User: The target is anti-sigma F factor from Sporosarcina.

Target sequence: MNNEMMLSFVAIEENEALARMAMTCFITPLDPTIEEISEFKTIVSEAVTNAILHGYDCDGKSIVTIHATIEDDKVTMTVRDEGAGIANIEQAMEPMYTTRPHMERSGMGFTIMESFSDSLSVESNVGSGTVVKFEKRFSPVTETSRMR

Starting binder sequence: DDEFEFDFDFDDDAEFEFEFVDDDDDDDDDRISVRIRWGDDFEIKIRFGGRNNYFIEIFFRFSRNASPRTLKRWMRQVAPLINEAFRLLRR

Predicted complex (target, then binder):
């Protein structure tokens, strides 16, 4: 299975839900379990929210870009912004850091993303933006599942 | 609520293009165009924009080696995505 997607959208909070729906649609051919869907949605939500809020401060005009591929049972995904960037990536990846209590439980949510993915990397430069890349391997599809 | 349904014969190569326009006030700023093409690969491109520089672009490319059952199930997931995109264009 060699599938690909691209998604670009302006930085408004409502587009996080659209991104989740599009990415969930993209992984449908893998016949993911309910748990795999939930974990994948969480990764997408955290990565996109970081780009919209921390990258662009919900400016309604700057563009978040998602690129993803499926190679057999492995999804590779990048979420890119050209926004503020992250000054201290090591600190941002620590659990429980937030300046906005109404936001995600672990600040930028990298701990959660890492726990639900097989691989997570973050590349960022202040003033030039951030790229979050993750890989997630899904359970193999059975012939019975494909026949339903 | 209005839902889009796609019922395609996957045995043949084909290309379809749909345009969905909000006609509330004769302004042509709110548009969704959906292009669906299948031959060697199955491709969907969804573009829409509206007033105030709102913009979304979605592109999917799927291997046609997926079973017809899997492709039909996937197409059922695309319709809600288009409906959500319409809701975002309106607010």
């Amino acid at each position: 299975m060699n599938n690909e997607m691209m998604l670009s959208f302006v930085a408004i909070e409502e587009n996080e839900a659209l991104a989740r729906m599009a990415m969930t649609c993209f992984i449908t051919p893998l016949d993911p379990t309910i748990e795999e869907i939930s974990e994948f949605k969480t990764i997408v939500s955290e990565a996109v929210t970081n780009a919209i809020l921390h990258g662009y401060d919900c400016d309604g005009k700057s563009i978040v870009t998602i690129h993803a591929t499926i190679e057999d049972d492995k999804v590779t995904m990048t979420v890119r912004d050209e926004g503020a960037g992250i000054a201290n990536i090591e600190q941002a990846m620590e659990p429980m850091y937030t300046t906005r209590p109404h936001m995600e439980r672990s600040g930028m949510g990298f701990t959660i993303m890492e726990s639900f993915s097989d691989s997570l990397s973050v590349e960022s430069n202040v003033g030039s933006g951030t790229v979050v890349k993750f890989e997630k391997r899904f359970s193999p599809v059975t012939e019975t599942s494909r026949m339903r | 609520d209005d839902e889009f349904e796609f019922d395609f014969d996957f045995d043949d190569d084909a290309e379809f293009e749909f345009e969905f326009v909000d006609d509330d006030d004769d302004d042509d700023d709110d548009r969704i165009s959906v292009r669906i093409r299948w031959g060697d690969d199955f491709e969907i491109k969804i573009r829409f924009g509206g007033r105030n520089n709102y913009f979304i672009e979605i592109f999917f490319r799927f291997s046609r080696n997926a079973s017809p059952r899997t492709l039909k199930r996937w197409m059922r997931q695309v319709a809600p995505l288009i409906n959500e995109a319409f809701r975002l264009l309106r607010r």

Every structure and binding effect discussed here is computed rather than measured.

How would you characterise the impact of the binder mutation A14G on the bound state?

Reply: The bound state is predicted to be stabilised. Neither alanine nor glycine at this spot in the binder's first strand makes a lasting contact with the target, so the contacts do not explain the gain. This design becomes the parent, the best so far and the base for further mutation.

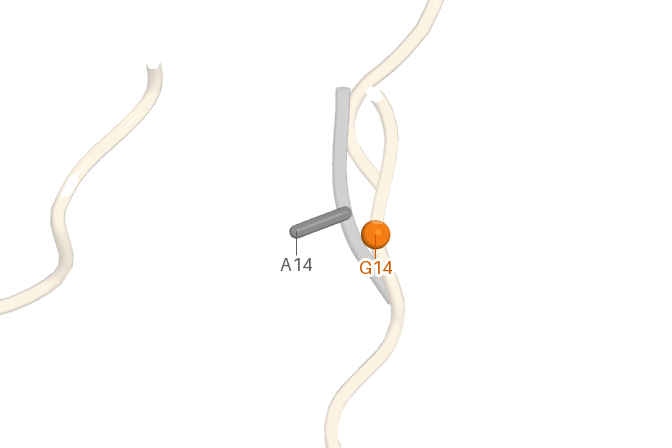
The A14G site, with the old side chain gray and the new orange; target residues, blue in close-ups, are too distant to appear. Only one of the repeated predictions is pictured each time, with dashes for its possible hydrogen bonds; the description keeps to bonds found in a majority of the models.

User: Describe the change in predicted affinity resulting from S63P.

Reply: Predicted affinity falls sharply, and the parent stays. Binder S63, in the loop after the fourth strand, makes a backbone hydrogen bond to target N3, whereas the proline variant cannot be placed reliably on the target. Proline lacks a backbone NH and restricts the chain's shape, either of which could disrupt this link.

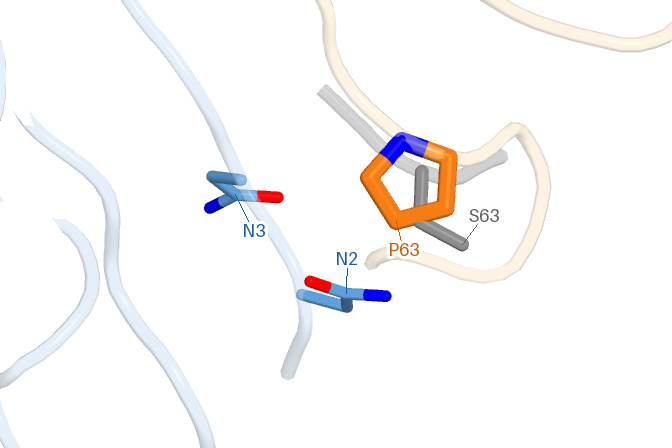
S63P overlaid on the parent's pose, beside target N2 and N3.

User: Verdict on F60R?

Reply: Strongly detrimental in the prediction, so F60 stays. From the binder's fourth strand, its ring rests against target M5, A22 and F26. With arginine, no dependable binding arrangement emerges, probably because burying a charge in this nonpolar patch is costly.

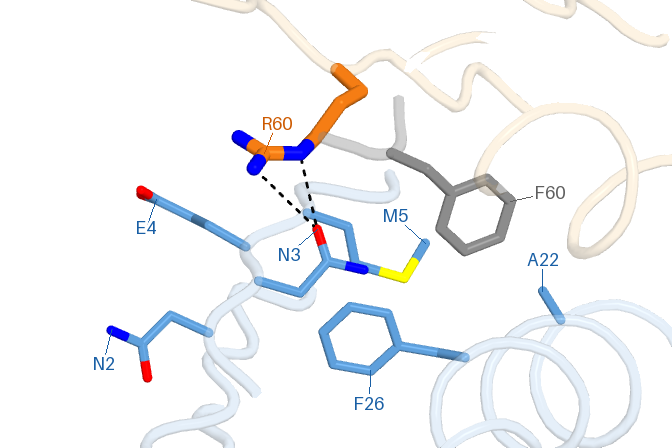
F60R, with target residues including M5, A22 and F26.

User: If F60W were the only difference from the parent, would binding remain the same?

Reply: No, it would be expected to decrease, and the mutation is dropped. Tryptophan still meets target M5, A22 and F26 and also reaches C25. The larger ring may fit less comfortably in these surroundings: an added contact need not be an improvement.

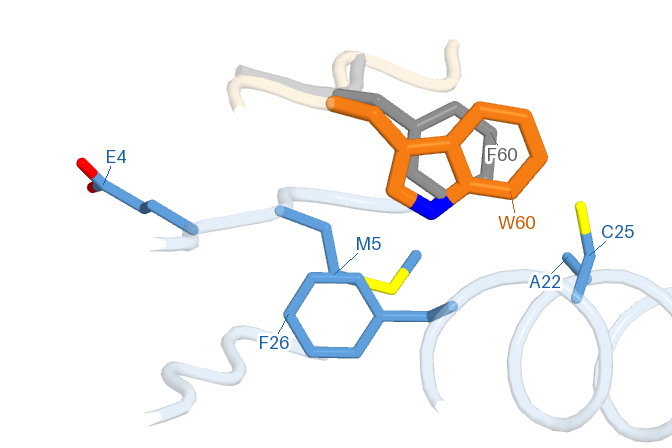
F60W among target M5, A22, C25 and F26.

User: How does I56F affect the bound state?

Reply: The modelled bound state is stabilised, and I56F joins the parent. On the binder's fourth strand, isoleucine touches target L18, while phenylalanine touches both L18 and F9. The ring plausibly fills more of the hydrophobic space between the target's helix and strand.

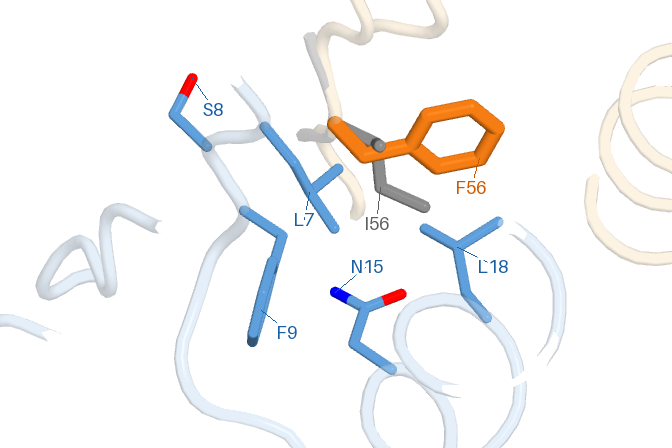
I56F near target L7, F9, N15 and L18.

User: What happens to predicted affinity with F59L and S63T together?

Reply: It falls, so neither is kept. Binder position 59 retains its backbone hydrogen bond with target M6. In the following loop, T63 rests against target N2, but the backbone bond that S63 makes to target N3 is gone. That loss may matter, although this trial cannot separate the two mutations.

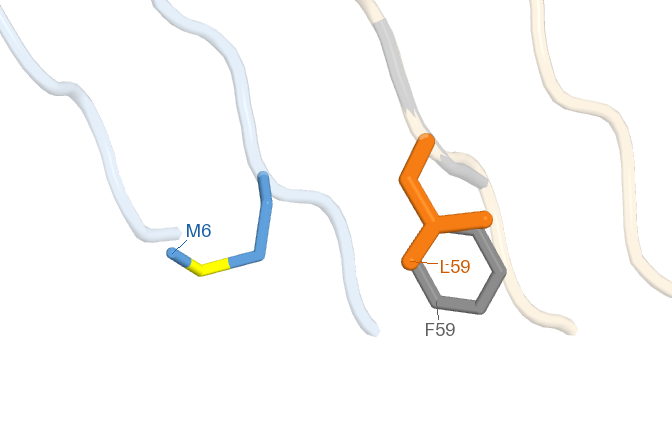
F59L beside target M6.

User: Verdict on F55M with F60Y?

Reply: Neutral, as predicted by the modelling, and the parent stands. Both sit on the binder's fourth strand. M55 preserves the backbone pairing with target V10 and adds contact with S8 and F9. Binder Y60 keeps target M5 and F26 but exchanges packing against A22 and C25 for a hydrogen bond to the A22 backbone. Gains and losses may cancel.

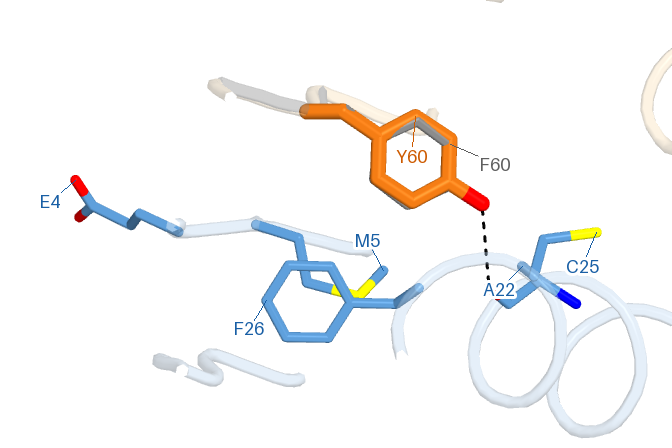
F60Y with target M5, A22, C25 and F26.

User: If N53G, F62L, A66L and W74F were the only differences from the parent, would binding remain the same?

Reply: No, it is predicted to increase, and all four are carried forward. Binder loop residue L66 reaches target M1 and P29, where alanine has no stable contact. On the fourth strand, L62 keeps target N3 but loses P29, and position 53 grazes target V10 instead of G60. In the binder's helix, F74 keeps target C25 but gives up T28 and P29. The loop leucine may take over covering P29, but no mutation can be credited individually.

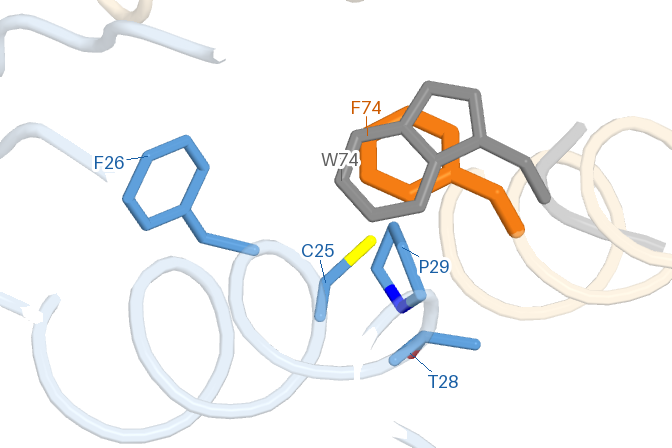
W74F facing target C25, F26, T28 and P29.

User: How would you characterise the impact of Y54F on the bound state?

Reply: The computed bound state is essentially unaltered, so the parent is retained. Binder Y54, on the fourth strand, lies against target V10, I12 and N15 and hydrogen-bonds to N15. Phenylalanine, lacking the hydroxyl, only brushes these and L18, while binder F60 loses contact with target C25. The hydrogen bond appears dispensable.

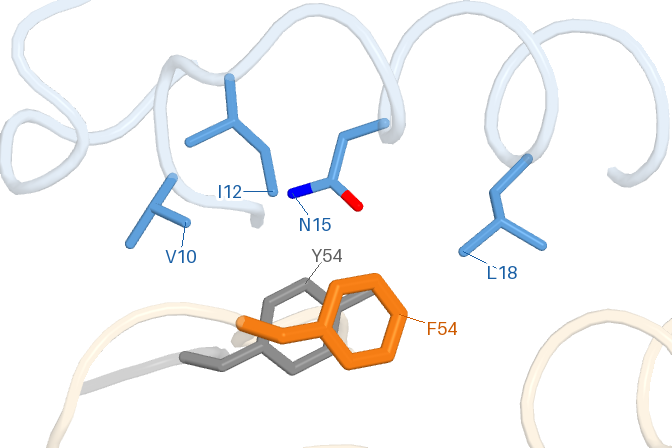
Y54F near target V10, I12, N15 and L18.

User: Describe the change in predicted affinity from Y54F combined with P80R and I82A.

Reply: Predicted affinity rises, and all three enter the parent. Binder F54 settles against target I12 and L18, giving up V10 and N15. In the binder's helix, position 80 only skims target M21 and position 82 has no regular contact, before or after. Binder I58 gains target M5 and A22, while F56 loses target N15 and A19.

Since Y54F alone is neutral, the helix mutations probably contribute. Replacing proline may relax the helix, but that is not tested separately.

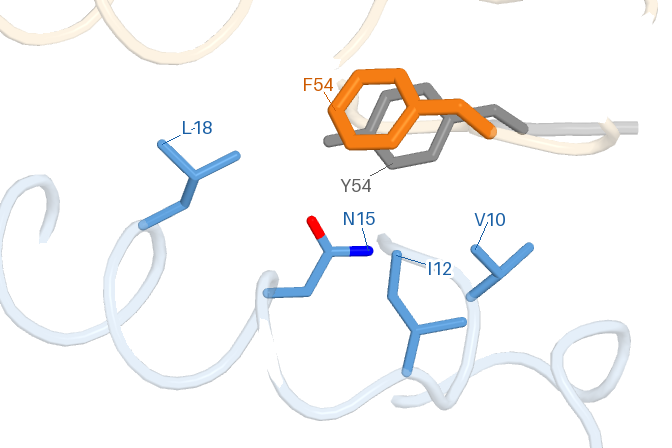
Y54F in the combined variant, with target V10, I12, N15 and L18.

User: Verdict on I58V with Q77A?

Reply: Predicted to be neutral, so the pair is not adopted. On the binder's fourth strand, the shorter V58 keeps target L7 but loses M5 and A22, and binder F60 picks up A22, perhaps compensating. Helix position 77 touches target C25 with either side chain.

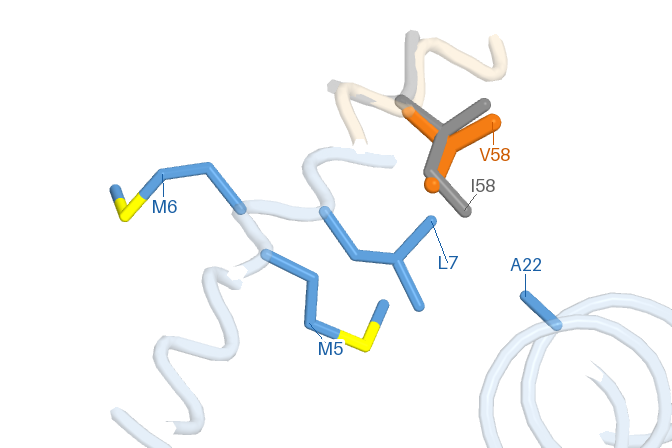
I58V beside target M5, L7 and A22.

User: With I58E and F59Y as the only differences, would binding remain the same?

Reply: No, predicted binding decreases, and both are discarded. Binder Y59 preserves the backbone bond to target M6. E58 keeps target L7 and loses M5 and A22, with binder F60 gaining A22. Valine shows the same pattern without a penalty, which suggests that the trouble is a charge in nonpolar surroundings, though F59Y may contribute.

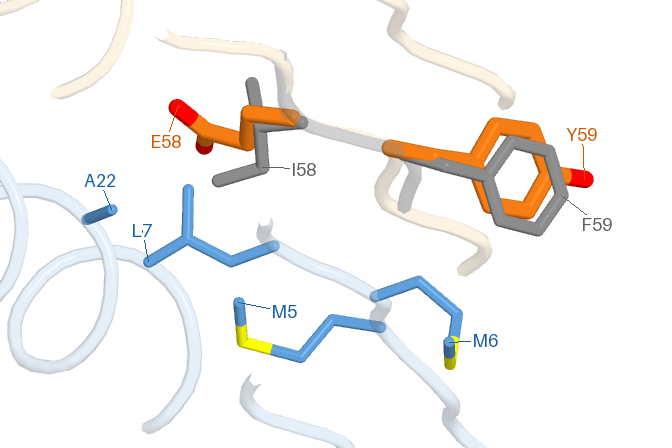
I58E and F59Y with target M5, M6, L7 and A22.

User: What do G49E and I58V do to the bound state?

Reply: They are predicted to stabilise it, and both pass into the parent. Binder V58 again holds target L7 and releases M5 and A22, as F60 takes up target A22. Position 49, on the binder's third strand, has no persistent target contact either way. The neutral trial containing I58V hints that G49E matters, but the contacts do not show how.

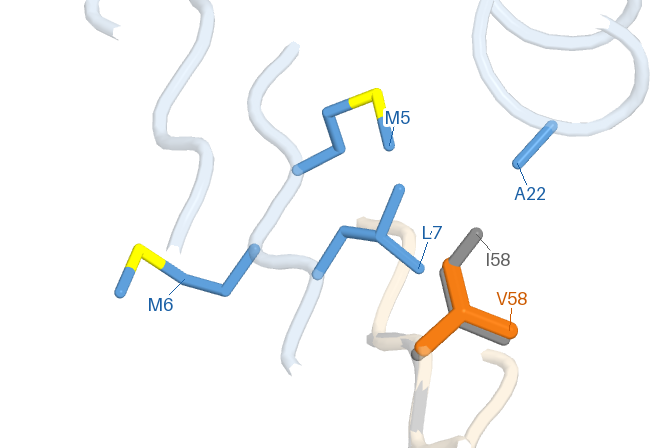
I58V with target M5, M6, L7 and A22.

User: Describe the change in predicted affinity from Q77A alone.

Reply: Predicted affinity holds about steady, and Q77 remains. Alanine in the binder's helix still touches target C25 but cannot make glutamine's hydrogen bond to T28. Binder F60 also loses target A22, and L62 loses target F26. The bond may be worth little because water can satisfy the same groups.

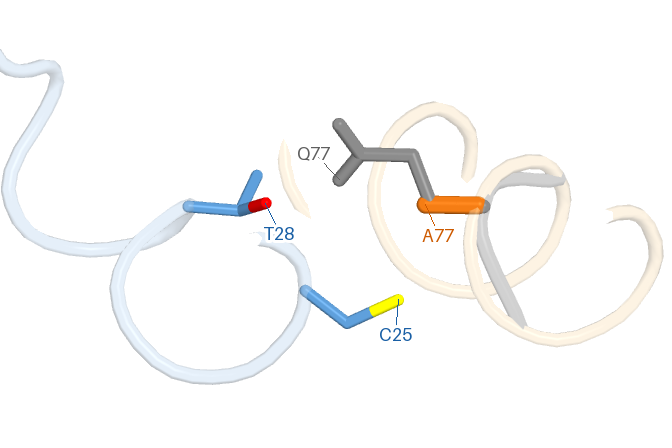
Q77A opposite target C25 and T28.

User: Verdict on F60W, Q77L and E84I together?

Reply: Neutral by prediction, leaving the parent unchanged. Binder W60 keeps target M5, A22, C25 and F26 and adds a hydrogen bond to the A22 backbone. In the helix, L77 retains target C25 without the bond to T28, and I84, like glutamate, meets target L18 and M21. Binder T70 and R80 gain target T28 and M21 respectively, while L81 loses target L18.

Tryptophan alone is unfavorable in an earlier parent, so its fit seems to depend on its neighbours.

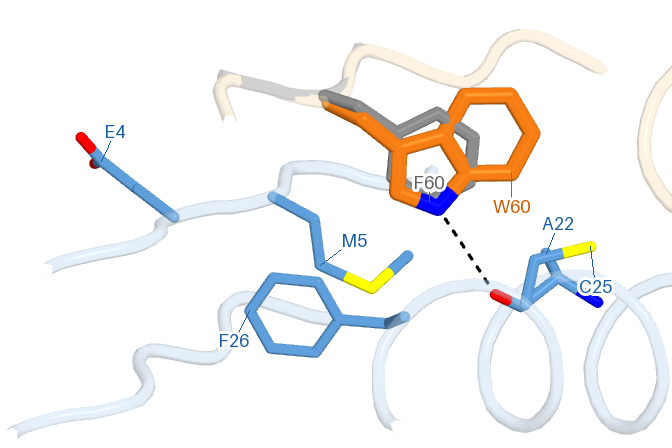
F60W in the combined variant, among target M5, A22, C25 and F26.

User: If E57I, F60D and T70S were the only differences, would binding remain the same?

Reply: No, it would be expected to drop steeply, and none is kept. The binder shifts position. Its residue 57 loses backbone pairing with target S8 and touches M5 and L7 instead. D60 leaves target M5, A22, C25 and F26 to pair with the E4 backbone, and helix position 70 loses its faint contact with target T28 and P29.

Binder F54 moves from target I12 to S8, and F55 from target S8 and V10 to L7, suggesting that the strand has slid. Aspartate's charge is a likely cause, given the F60R result, but it is not isolated.

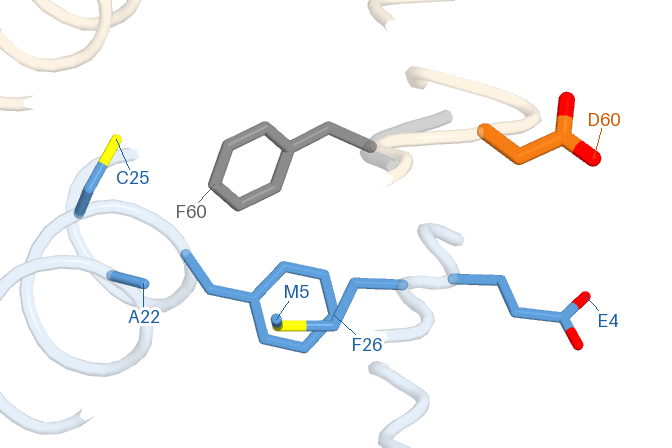
F60D with target E4, M5, A22, C25 and F26.

User: How would you characterise the impact of F20L on the bound state?

Reply: The modelled bound state is about the same, so the parent keeps F20. Neither side chain engages the target consistently from the binder's first strand, which fits the lack of effect.

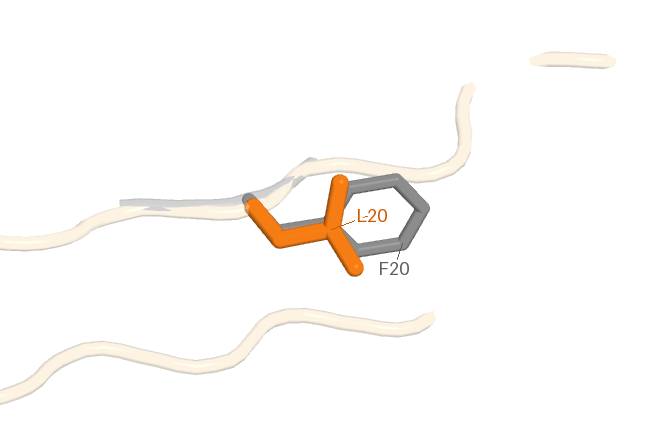
The F20L site, with no target residue near enough to draw.

User: Which design is best overall?

Reply: The parent formed by adding G49E and I58V, which also carries A14G, N53G, Y54F, I56F, F62L, A66L, W74F, P80R and I82A. It is predicted to bind far better than the start, with a confidently modelled interface.

Final sequence: DDEFEFDFDFDDDGEFEFEFVDDDDDDDDDRISVRIRWGDDFEIKIRFEGRNGFFFEVFFRLSRNLSPRTLKRFMRQVARLANEAFRLLRR

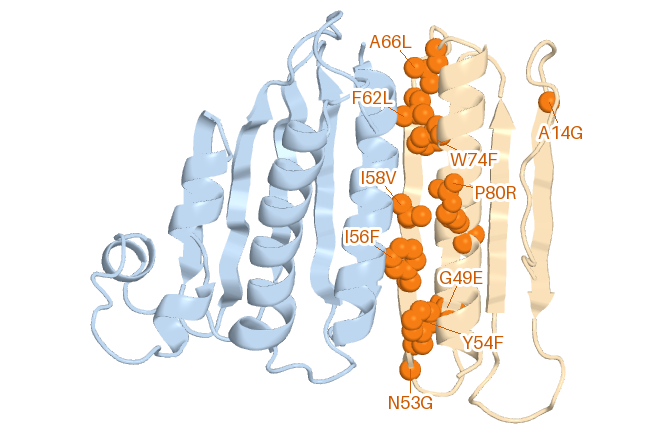
The final complex, with the target pale blue, the binder pale orange and side chains that differ from the start as orange spheres.

User: What does this target want from a binder?

Reply: The predictions favor a strand that pairs with the target's own, with binder positions 55, 57, 59 and 61 bonding through the backbone to target V10, S8, M6 and E4. They favor nonpolar side chains along it: F54 against target I12 and L18, F56 against L7 and L18, valine or isoleucine at 58 against L7, and F60 against M5, A22, C25 and F26. Tyrosine and tryptophan at 60 are tolerated in combinations, with no evident gain.

The binder's helix covers the target's helix, with F74 on target C25 and T28, and L81, A85 and L88 around target L18. Nearby, binder L66 covers target P29. At the edges, binder R61 and R91 form salt bridges with target E4 and E14, though no trial tests them.

The predictions argue against charge at binder position 60 and probably 58, against proline at 63, and against mutations that disturb the strand pairing or the backbone bond to target N3.